# Tuning a minibinder against a head-to-tail stopper

The target is a head-to-tail stopper, a protein from the junction between a bacteriophage's head and tail. Its binding site combines strands with neighboring loops, and the binder is an 81-residue miniprotein.

Target sequence, possibly one domain of the protein: MALVIPVVSFTRAGTVLPNAQVGDTVEGHTLENDGRVGLLVRNTDTLAPHNVTIALTRTVDGQSVTPRVVSVPADRSLALGPFAPGDYGSNVTITVDSVSLTLVAFRVA

Starting binder: SPGFSLEKLSDDGEYRLSIEIKKPDSEKEVKNFAKDGVEIAVFMRFGPNADFTIKKVDYEVDPKNPKLLRLKVNLKVKLLQ

Predicted complex (target, then binder):
Amino acid sequence: MALVIPVVSFTRAGTVLPNAQVGDTVEGHTLENDGRVGLLVRNTDTLAPHNVTIALTRTVDGQSVTPRVVSVPADRSLALGPFAPGDYGSNVTITVDSVSLTLVAFRVA
Amino acid sequence: SPGFSLEKLSDDGEYRLSIEIKKPDSEKEVKNFAKDGVEIAVFMRFGPNADFTIKKVDYEVDPKNPKLLRLKVNLKVKLLQ
């Protein structure tokens, strides 16, 4: 059962940066997507890059589109998004190839 | 204001991020949280076409909630093409 990544809205009052969700290579992850969500992926492995994969739900002629694969360099973070619901759907599947990847989802304007 | 803010310090791309985090178990985690907070704040403010360099990370325990740290992170932002 996929782990839900909570989407954090950073407002001026009372918002605390949450602990990142640790990547689960077995169950994978999902996030609720309204088109105003960004995803921060951190690679805690200092030696090797690792991949995060973001599934696309759009089809072309009845066939699935190739998922978006992003390489996160060793000891780096990348911010991704926003994710158009027409391409990614309202419930986005995110998979990781290593438990060294951590995930934070956040509201963008 | 408390919680989350990215304050412009100069016209030369200098900013200060103020954030609160759950108090981590180690100094290394504090630095990782600072990097993550900056990455998010810069992305929210400038989109994907900005880079940054962290200049200084200061933190203190929140006096009203000892489970939280208040971070002040000085950084330089460079807009990319």
């Amino acid at each position: 059962m996929a782990l839900v990544i909570p989407v954090v809205s950073f407002t001026r009052a009372g918002t605390v940066l949450p602990n990142a969700q640790v990547g689960d290579t077995v169950e994978g992850h999902t996030l609720e997507n309204d088109g105003r969500v960004g995803l921060l992926v951190r690679n805690t492995d200092t030696l090797a890059p690792h991949n995060v994969t973001i599934a696309l739900t759009r089809t072309v002629d009845g066939q699935s589109v190739t998922p978006r694969v992003v390489s996160v360099p060793a000891d780096r973070s990348l911010a991704l998004g926003p994710f158009a619901p027409g391409d990614y759907g309202s419930n986005v599947t995110i998979t990781v190839d290593s438990v060294s990847l951590t995930l934070v989802a956040f509201r963008v304007a | 204001s408390p919680g989350f803010s990215l304050e412009k310090l100069s016209d030369d791309g200098e900013y200060r991020l103020s954030i609160e985090i759950k108090k981590p178990d180690s100094e290394k985690e504090v630095k990782n949280f600072a990097k993550d907070g900056v990455e998010i704040a810069v992305f929210m403010r400038f989109g994907p076409n900005a880079d940054f360099t962290i200049k200084k990370v200061d933190y203190e325990v929140d006096p009203k909630n000892p489970k939280l740290l208040r971070l002040k992170v000085n950084l330089k932002v460079k807009l990319l093409q």

The target's strands present hydrophobic L40, L78, A79 and F106 alongside polar R42, D75 and S77. Its loops supply V108 and the stretch from F10 to L17.

Every structure and binding effect here comes from computation, so each is a plausible estimate rather than a measurement. Each mutant is compared with the parent sequence, meaning the best design up to that point. Substitutions always refer to the binder.

## 1. D36Y/I40Y

In the binder's helix, D36 forms a salt bridge with target R42 and a hydrogen bond with S77, while binder I40 rests against target F10, L40 and F106. What happens when both become tyrosine?

Prediction: The pair is very harmful. No reliable bound arrangement emerges, perhaps because the rings crowd the site and the charge facing target R42 is gone.

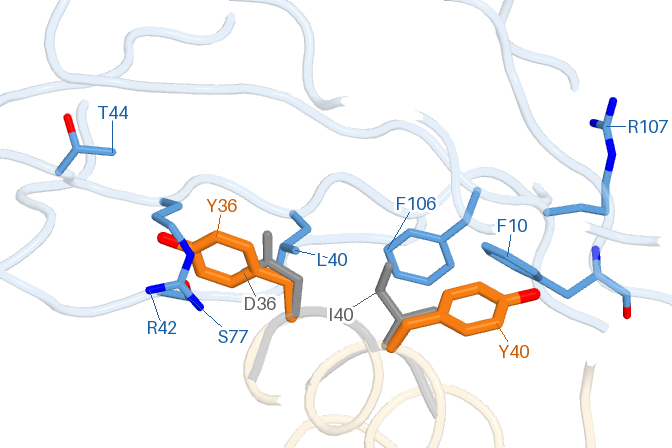
D36Y/I40Y laid onto the parent's pose near target F10, L40, R42 and F106, with old side chains gray, new ones orange and target residues blue. Dashes in these pictures mark polar contacts in a single prediction; the text counts only contacts that most of the models share.

## 2. F4S/I19T

On the binder's first two strands, F4 contacts target F10 and I19 grazes target L17. How do serine and threonine fare there?

Prediction: They are harmful, and the binder's placement becomes uncertain. Smaller, polar side chains probably cover the hydrophobic loop residues less well, though neither substitution can be singled out.

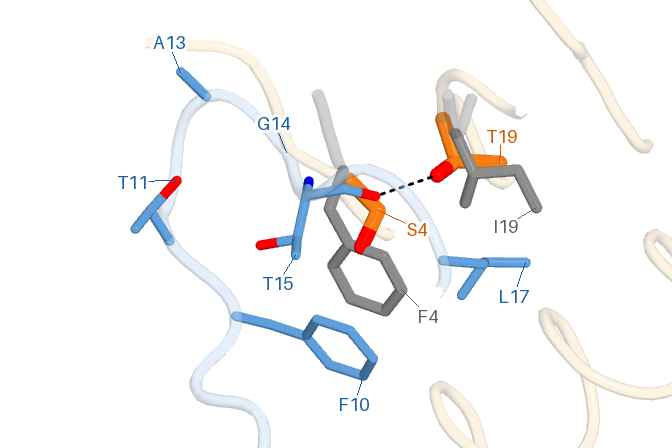
F4S/I19T beside target F10, T15 and L17.

## 3. I40V/F43M

Binder I40 meets target F10, L40 and F106, and binder F43, a helical turn away, covers target A79, G81, F106 and V108. What if both become smaller but stay hydrophobic?

Prediction: The change is harmful. There is no dependable model of the complex to explain it, but looser packing at either position is plausible.

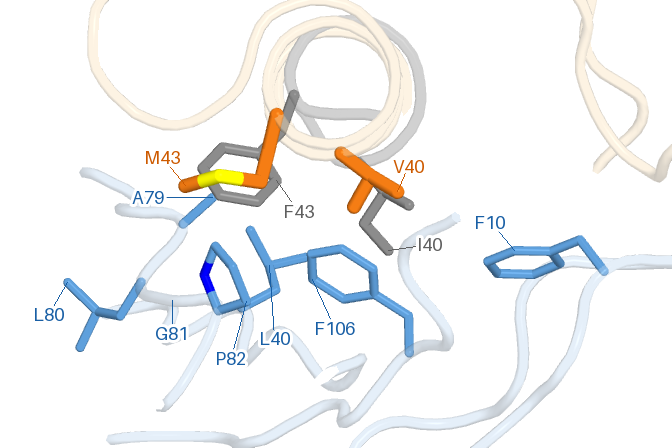
I40V/F43M among target F10, L40, A79 and F106.

## 4. F33A

F33, on the binder's helix, leans on target L17. What does trimming it to alanine do?

Prediction: This is very helpful, and F33A enters the parent sequence. Alanine hardly reaches target L17, but binder F4 gains a backbone hydrogen bond with target T11, and binder E39 now contacts target A79 and bonds to its backbone. Removing the ring may let the rest of the binder settle more closely.

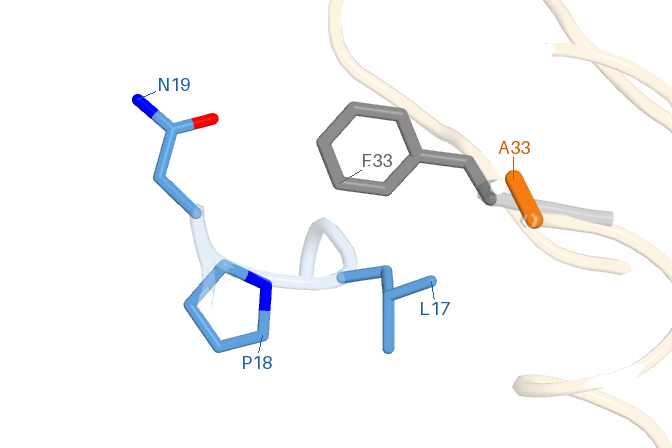
F33A next to target L17, P18 and N19.

## 5. K22E/D36N

Binder K22 lies at the fringe of target V16 and N19, while binder D36 engages target L40, R42 and S77. What follows from reversing the first charge and neutralizing the second?

Prediction: Together they are strongly harmful. Binder E22 hydrogen-bonds to target N19. Binder N36 still touches target L40, but has only a hydrogen bond to R42 and none to S77, and the backbone bonds gained with F33A disappear. Losing the salt bridge is a likely contributor.

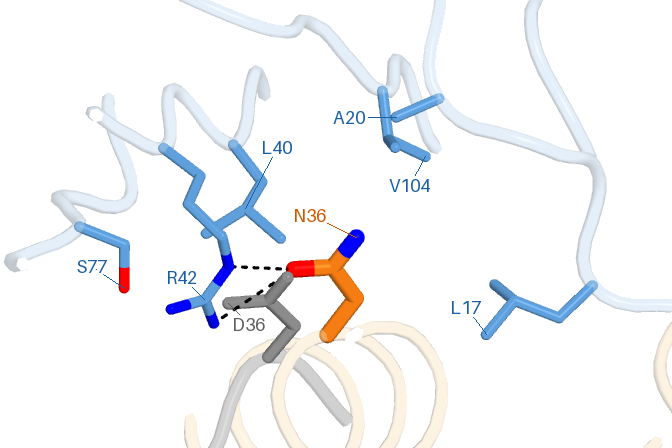
D36N facing target L40, R42 and S77.

## 6. K22E/K35E

Binder K22 only brushes target V16 and N19, as binder K35 does target R42. What if both lysines become glutamate?

Prediction: The pair is helpful, and both are carried forward. Binder E22 bonds to target N19 and binder E35 forms a salt bridge with target R42, although binder F4 loses its backbone bond to target T11. Since K22E also appears in mutant 5, the contrast suggests that negative charge around target R42 matters.

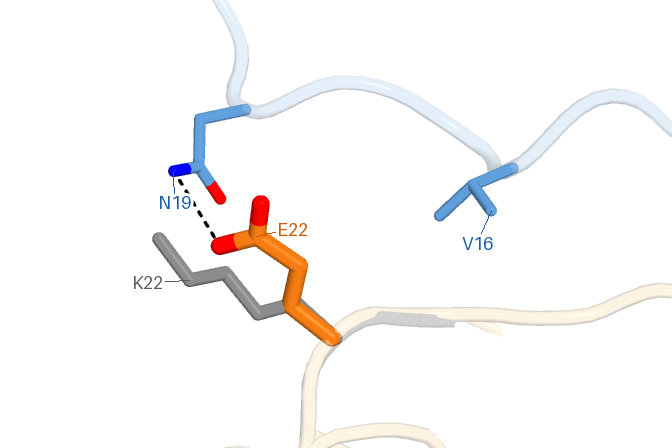
K22E beside target V16 and N19.

## 7. E22I/I40K

Binder E22 bonds to target N19, and binder I40 sits among target F10, L40 and F106. How does the design respond to isoleucine at 22 and lysine at 40?

Prediction: The effect is very harmful, leaving no trustworthy docked structure. Burying a charge in a hydrophobic patch is the likelier cost, though E22I may contribute.

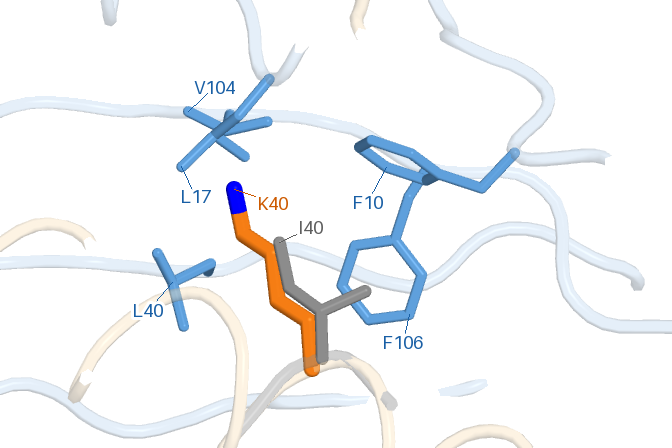
I40K laid onto the parent's pose, with target F10, L40 and F106.

## 8. E39V/M44K

Binder E39 lies against target L40, L78 and A79 and bonds to the A79 backbone. Binder M44 touches target F10 and F106. What do valine and lysine do in their places?

Prediction: The combination is harmless, ranking about level, and the parent sequence stays. Binder V39 keeps the packing, while K44 touches target F106 and bonds to the backbone of target R107. Binder E35 gains a salt bridge with target R76, and binder E22 loses its bond to target N19. Gains and losses may cancel.

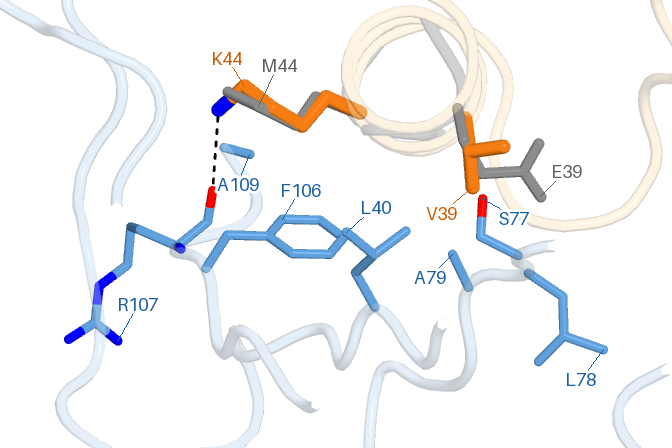
E39V/M44K with target L40, L78, A79, F106 and R107.

## 9. M44Y

Binder M44 contacts the rings of target F10 and F106. What if it becomes aromatic too?

Prediction: Tyrosine is very harmful. It lies against target V108 and A109 instead, and the backbone hydrogen bond between binder E20 and target L17 is lost. The rigid ring apparently cannot fit where flexible methionine does and may displace the binder.

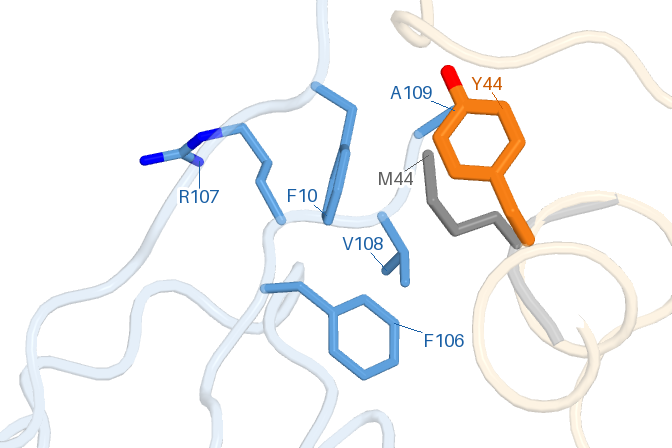
M44Y near target F10, F106, V108 and A109.

## 10. I40V

Binder I40 nestles among target F10, L40 and F106. Does shortening it by one carbon matter?

Prediction: It is strongly harmful. Valine reaches the same partners, so the local contacts do not explain the size of the effect. Elsewhere, binder I19 loses contact with target L17 and binder E22 its bond to target N19, which may reflect a shift to fill the space.

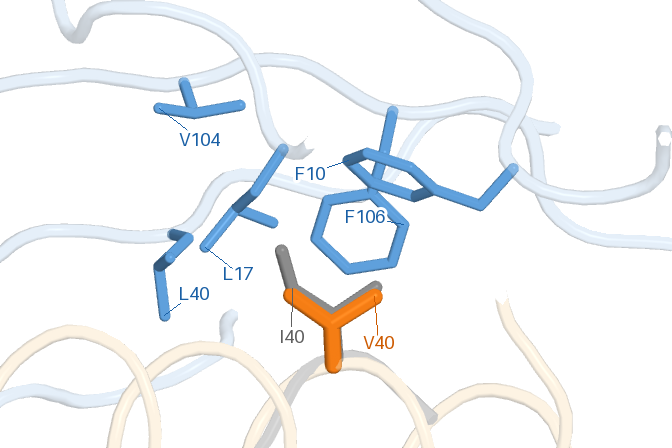
I40V among target F10, L17, L40 and F106.

## 11. D36P

Binder D36 touches target L40 and makes polar links to target R42 and S77. What does proline do here?

Prediction: Proline is very harmful, and the binder cannot be placed with confidence. It offers neither polar interaction and, lacking a backbone NH, probably distorts the helix as well.

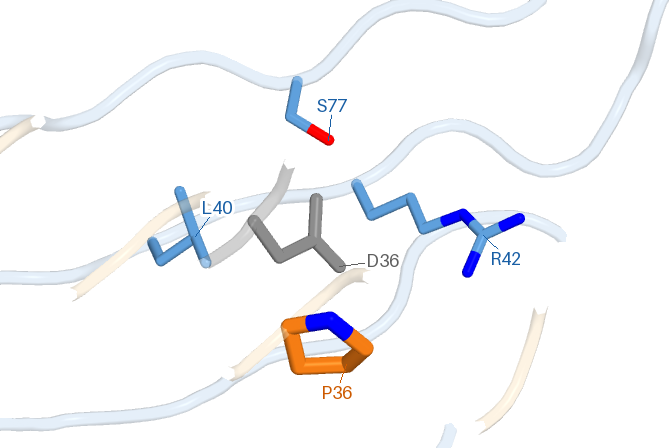
D36P opposite target L40, R42 and S77.

## 12. F4T

The ring of binder F4 rests on target F10. How does threonine, a residue common in strands, compare?

Prediction: The substitution is harmful. Binder T4 makes a backbone bond with target A13, while binder S5 takes over the contact with target F10 and bonds to target R12 and T15. Binder F43 loses touch with target L80. The new hydrogen bonds seem not to repay the lost aromatic packing.

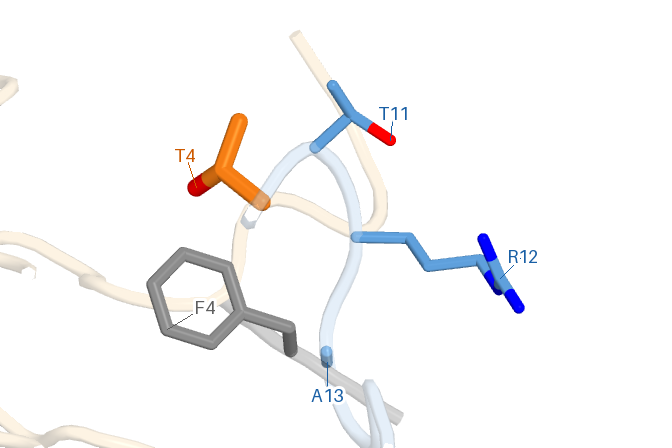
F4T with the old binder laid onto the new pose, beside target T11, R12 and A13.

## 13. I40A

Binder I40 spans target F10, L40 and F106. What happens with only a methyl group there?

Prediction: Alanine is very harmful. It reaches only target F106, and binder I19 comes away from target L17. As with valine, the hydrophobic patch is probably underfilled.

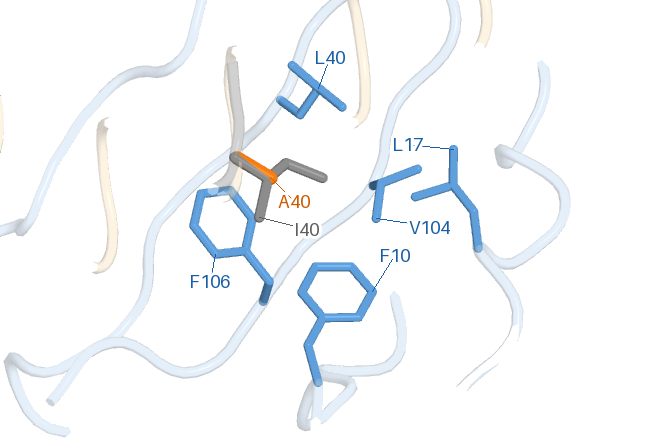
I40A with target F10, L17, L40 and F106.

## 14. K28Y/E35W

Binder K28 forms a salt bridge with target D75, as binder E35 does with target R42. What if aromatic residues replace both?

Prediction: The exchange is strongly harmful. Binder Y28 touches and hydrogen-bonds to target D75, and binder W35 bonds to target S77, but the salt bridges vanish and binder E39 lets go of target A79. Complementary charges probably suit this polar region better than large rings.

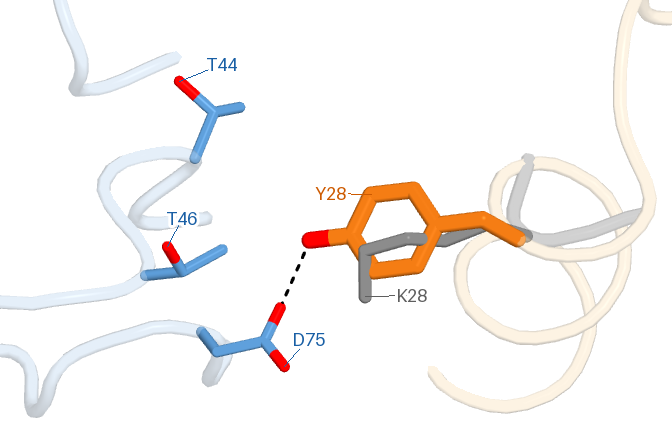
K28Y near target T44, T46 and D75.

## 15. G3Q/I21W

G3, in a binder loop, pairs its backbone with target R12, and binder I21 contacts target L17. What comes of enlarging both?

Prediction: The result is very harmful. Binder Q3 meets target G14 and the T15 backbone in place of R12. Binder W21 still touches target L17, while binder E39 loses its packing against target A79. Added bulk at either position may disturb the fit along the target loop.

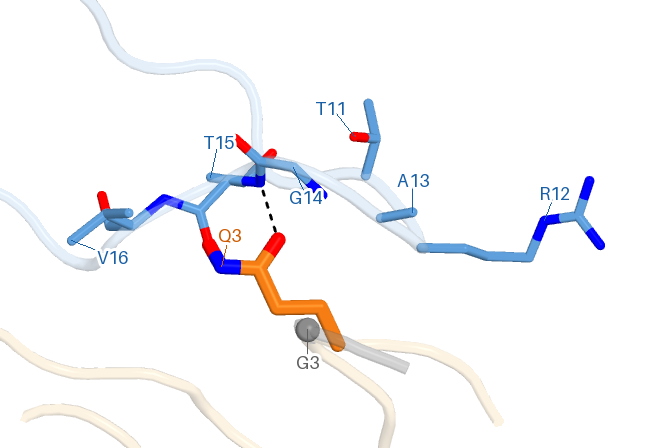
G3Q alongside target R12, G14 and T15.

## 16. E20L/E39T

Binder E20 touches target V16 and pairs its backbone with target L17. Binder E39 contacts target L40, L78 and A79 and bonds to the A79 backbone. How do leucine and threonine fare?

Prediction: They are helpful, and both join the parent sequence. Binder L20 keeps the backbone pairing and extends its packing to target G14, while binder T39 keeps the packing without the hydrogen bond. Binder P2 now touches target R12, and binder E22 loses its bond to target N19. Uncharged side chains may suit these largely nonpolar surfaces, though the credit cannot be divided.

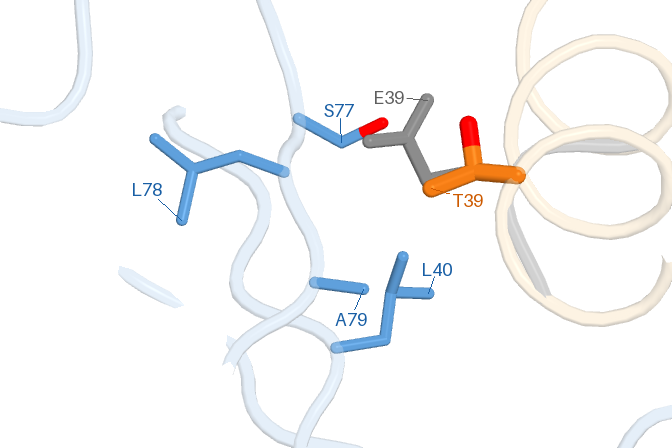
E39T against target L40, S77, L78 and A79.

## 17. I40L/M44R

Binder I40 and M44 both contact target F10 and F106, and I40 also reaches target L40. What do leucine and arginine change?

Prediction: This pair is harmful. The new leucine misses target L40, and the arginine trades hydrophobic packing for a bond to the backbone of target R107. Binder E22 regains its bond to target N19, but binder P2 leaves target R12. Poorer coverage of the hydrophobic patch is a likely cause.

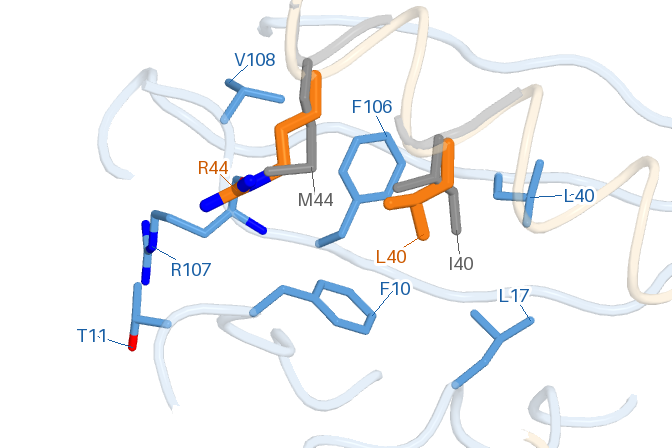
I40L/M44R near target F10, L40, F106 and R107.

## 18. E22Q/F43A

Binder E22 now only skims target V16 and N19, whereas binder F43 spreads over target A79 through P82, F106 and V108. What happens with glutamine and alanine?

Prediction: The pair is harmless but brings no clear gain, so the parent sequence stays. Binder Q22 rests on target V16, binder A43 retains only target F106, and binder N32 loses its hydrogen bond to target R42. The contacts do not explain why so much packing can go; the glutamine may compensate.

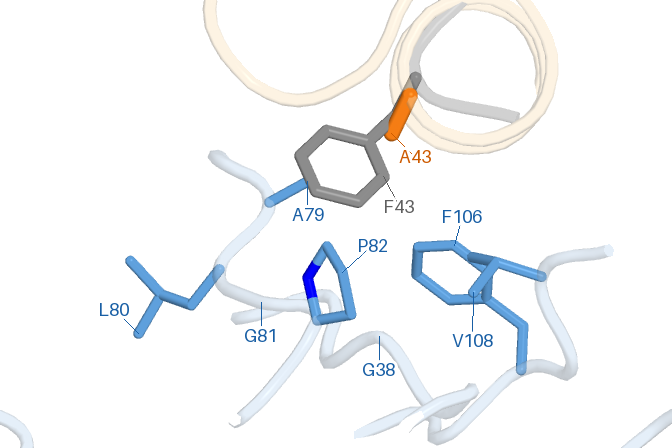
F43A over target A79, L80, G81, P82, F106 and V108.

## What does this target want from a binder?

The best design is mutant 16, carrying E20L/K22E/F33A/K35E/E39T. It ranks far above the start, and its interface is predicted with confidence.

Final binder: SPGFSLEKLSDDGEYRLSILIEKPDSEKEVKNAAEDGVTIAVFMRFGPNADFTIKKVDYEVDPKNPKLLRLKVNLKVKLLQ

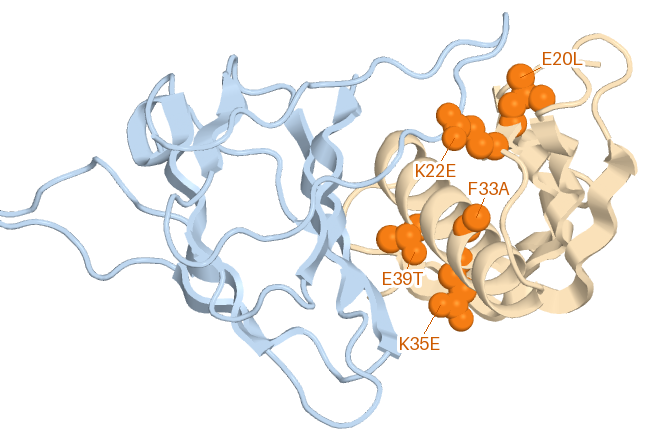
The whole final complex, with the target pale blue, the binder pale orange and side chains that differ from the start as orange spheres.

The predictions favor a helix that fits closely onto target F10, L40 and F106. Isoleucine is preferred at binder position 40: valine and alanine are each very harmful alone, and mutants containing leucine, lysine or tyrosine there also rank lower. Position 44 suits flexible methionine and disfavors tyrosine, although lysine is tolerated alongside E39V. Alanine is much preferred to phenylalanine at 33, while the ring at 43 appears dispensable, at least alongside E22Q.

In the polar region, the predictions favor complementary charges: binder D36 and E35 facing target R42, and binder K28 facing target D75. Mutants that remove these charges all fare much worse, though most carry a second substitution.

Along the target loop, they favor binder G3 and L20 pairing backbones with target R12 and L17, binder F4 on target F10, and binder I19 and I21 on target L17. Leucine at 20 and threonine at 39 are jointly preferred to glutamates. They argue against underfilling position 40, putting proline at 36, or introducing large rings into the interface, even where new hydrogen bonds appear in return.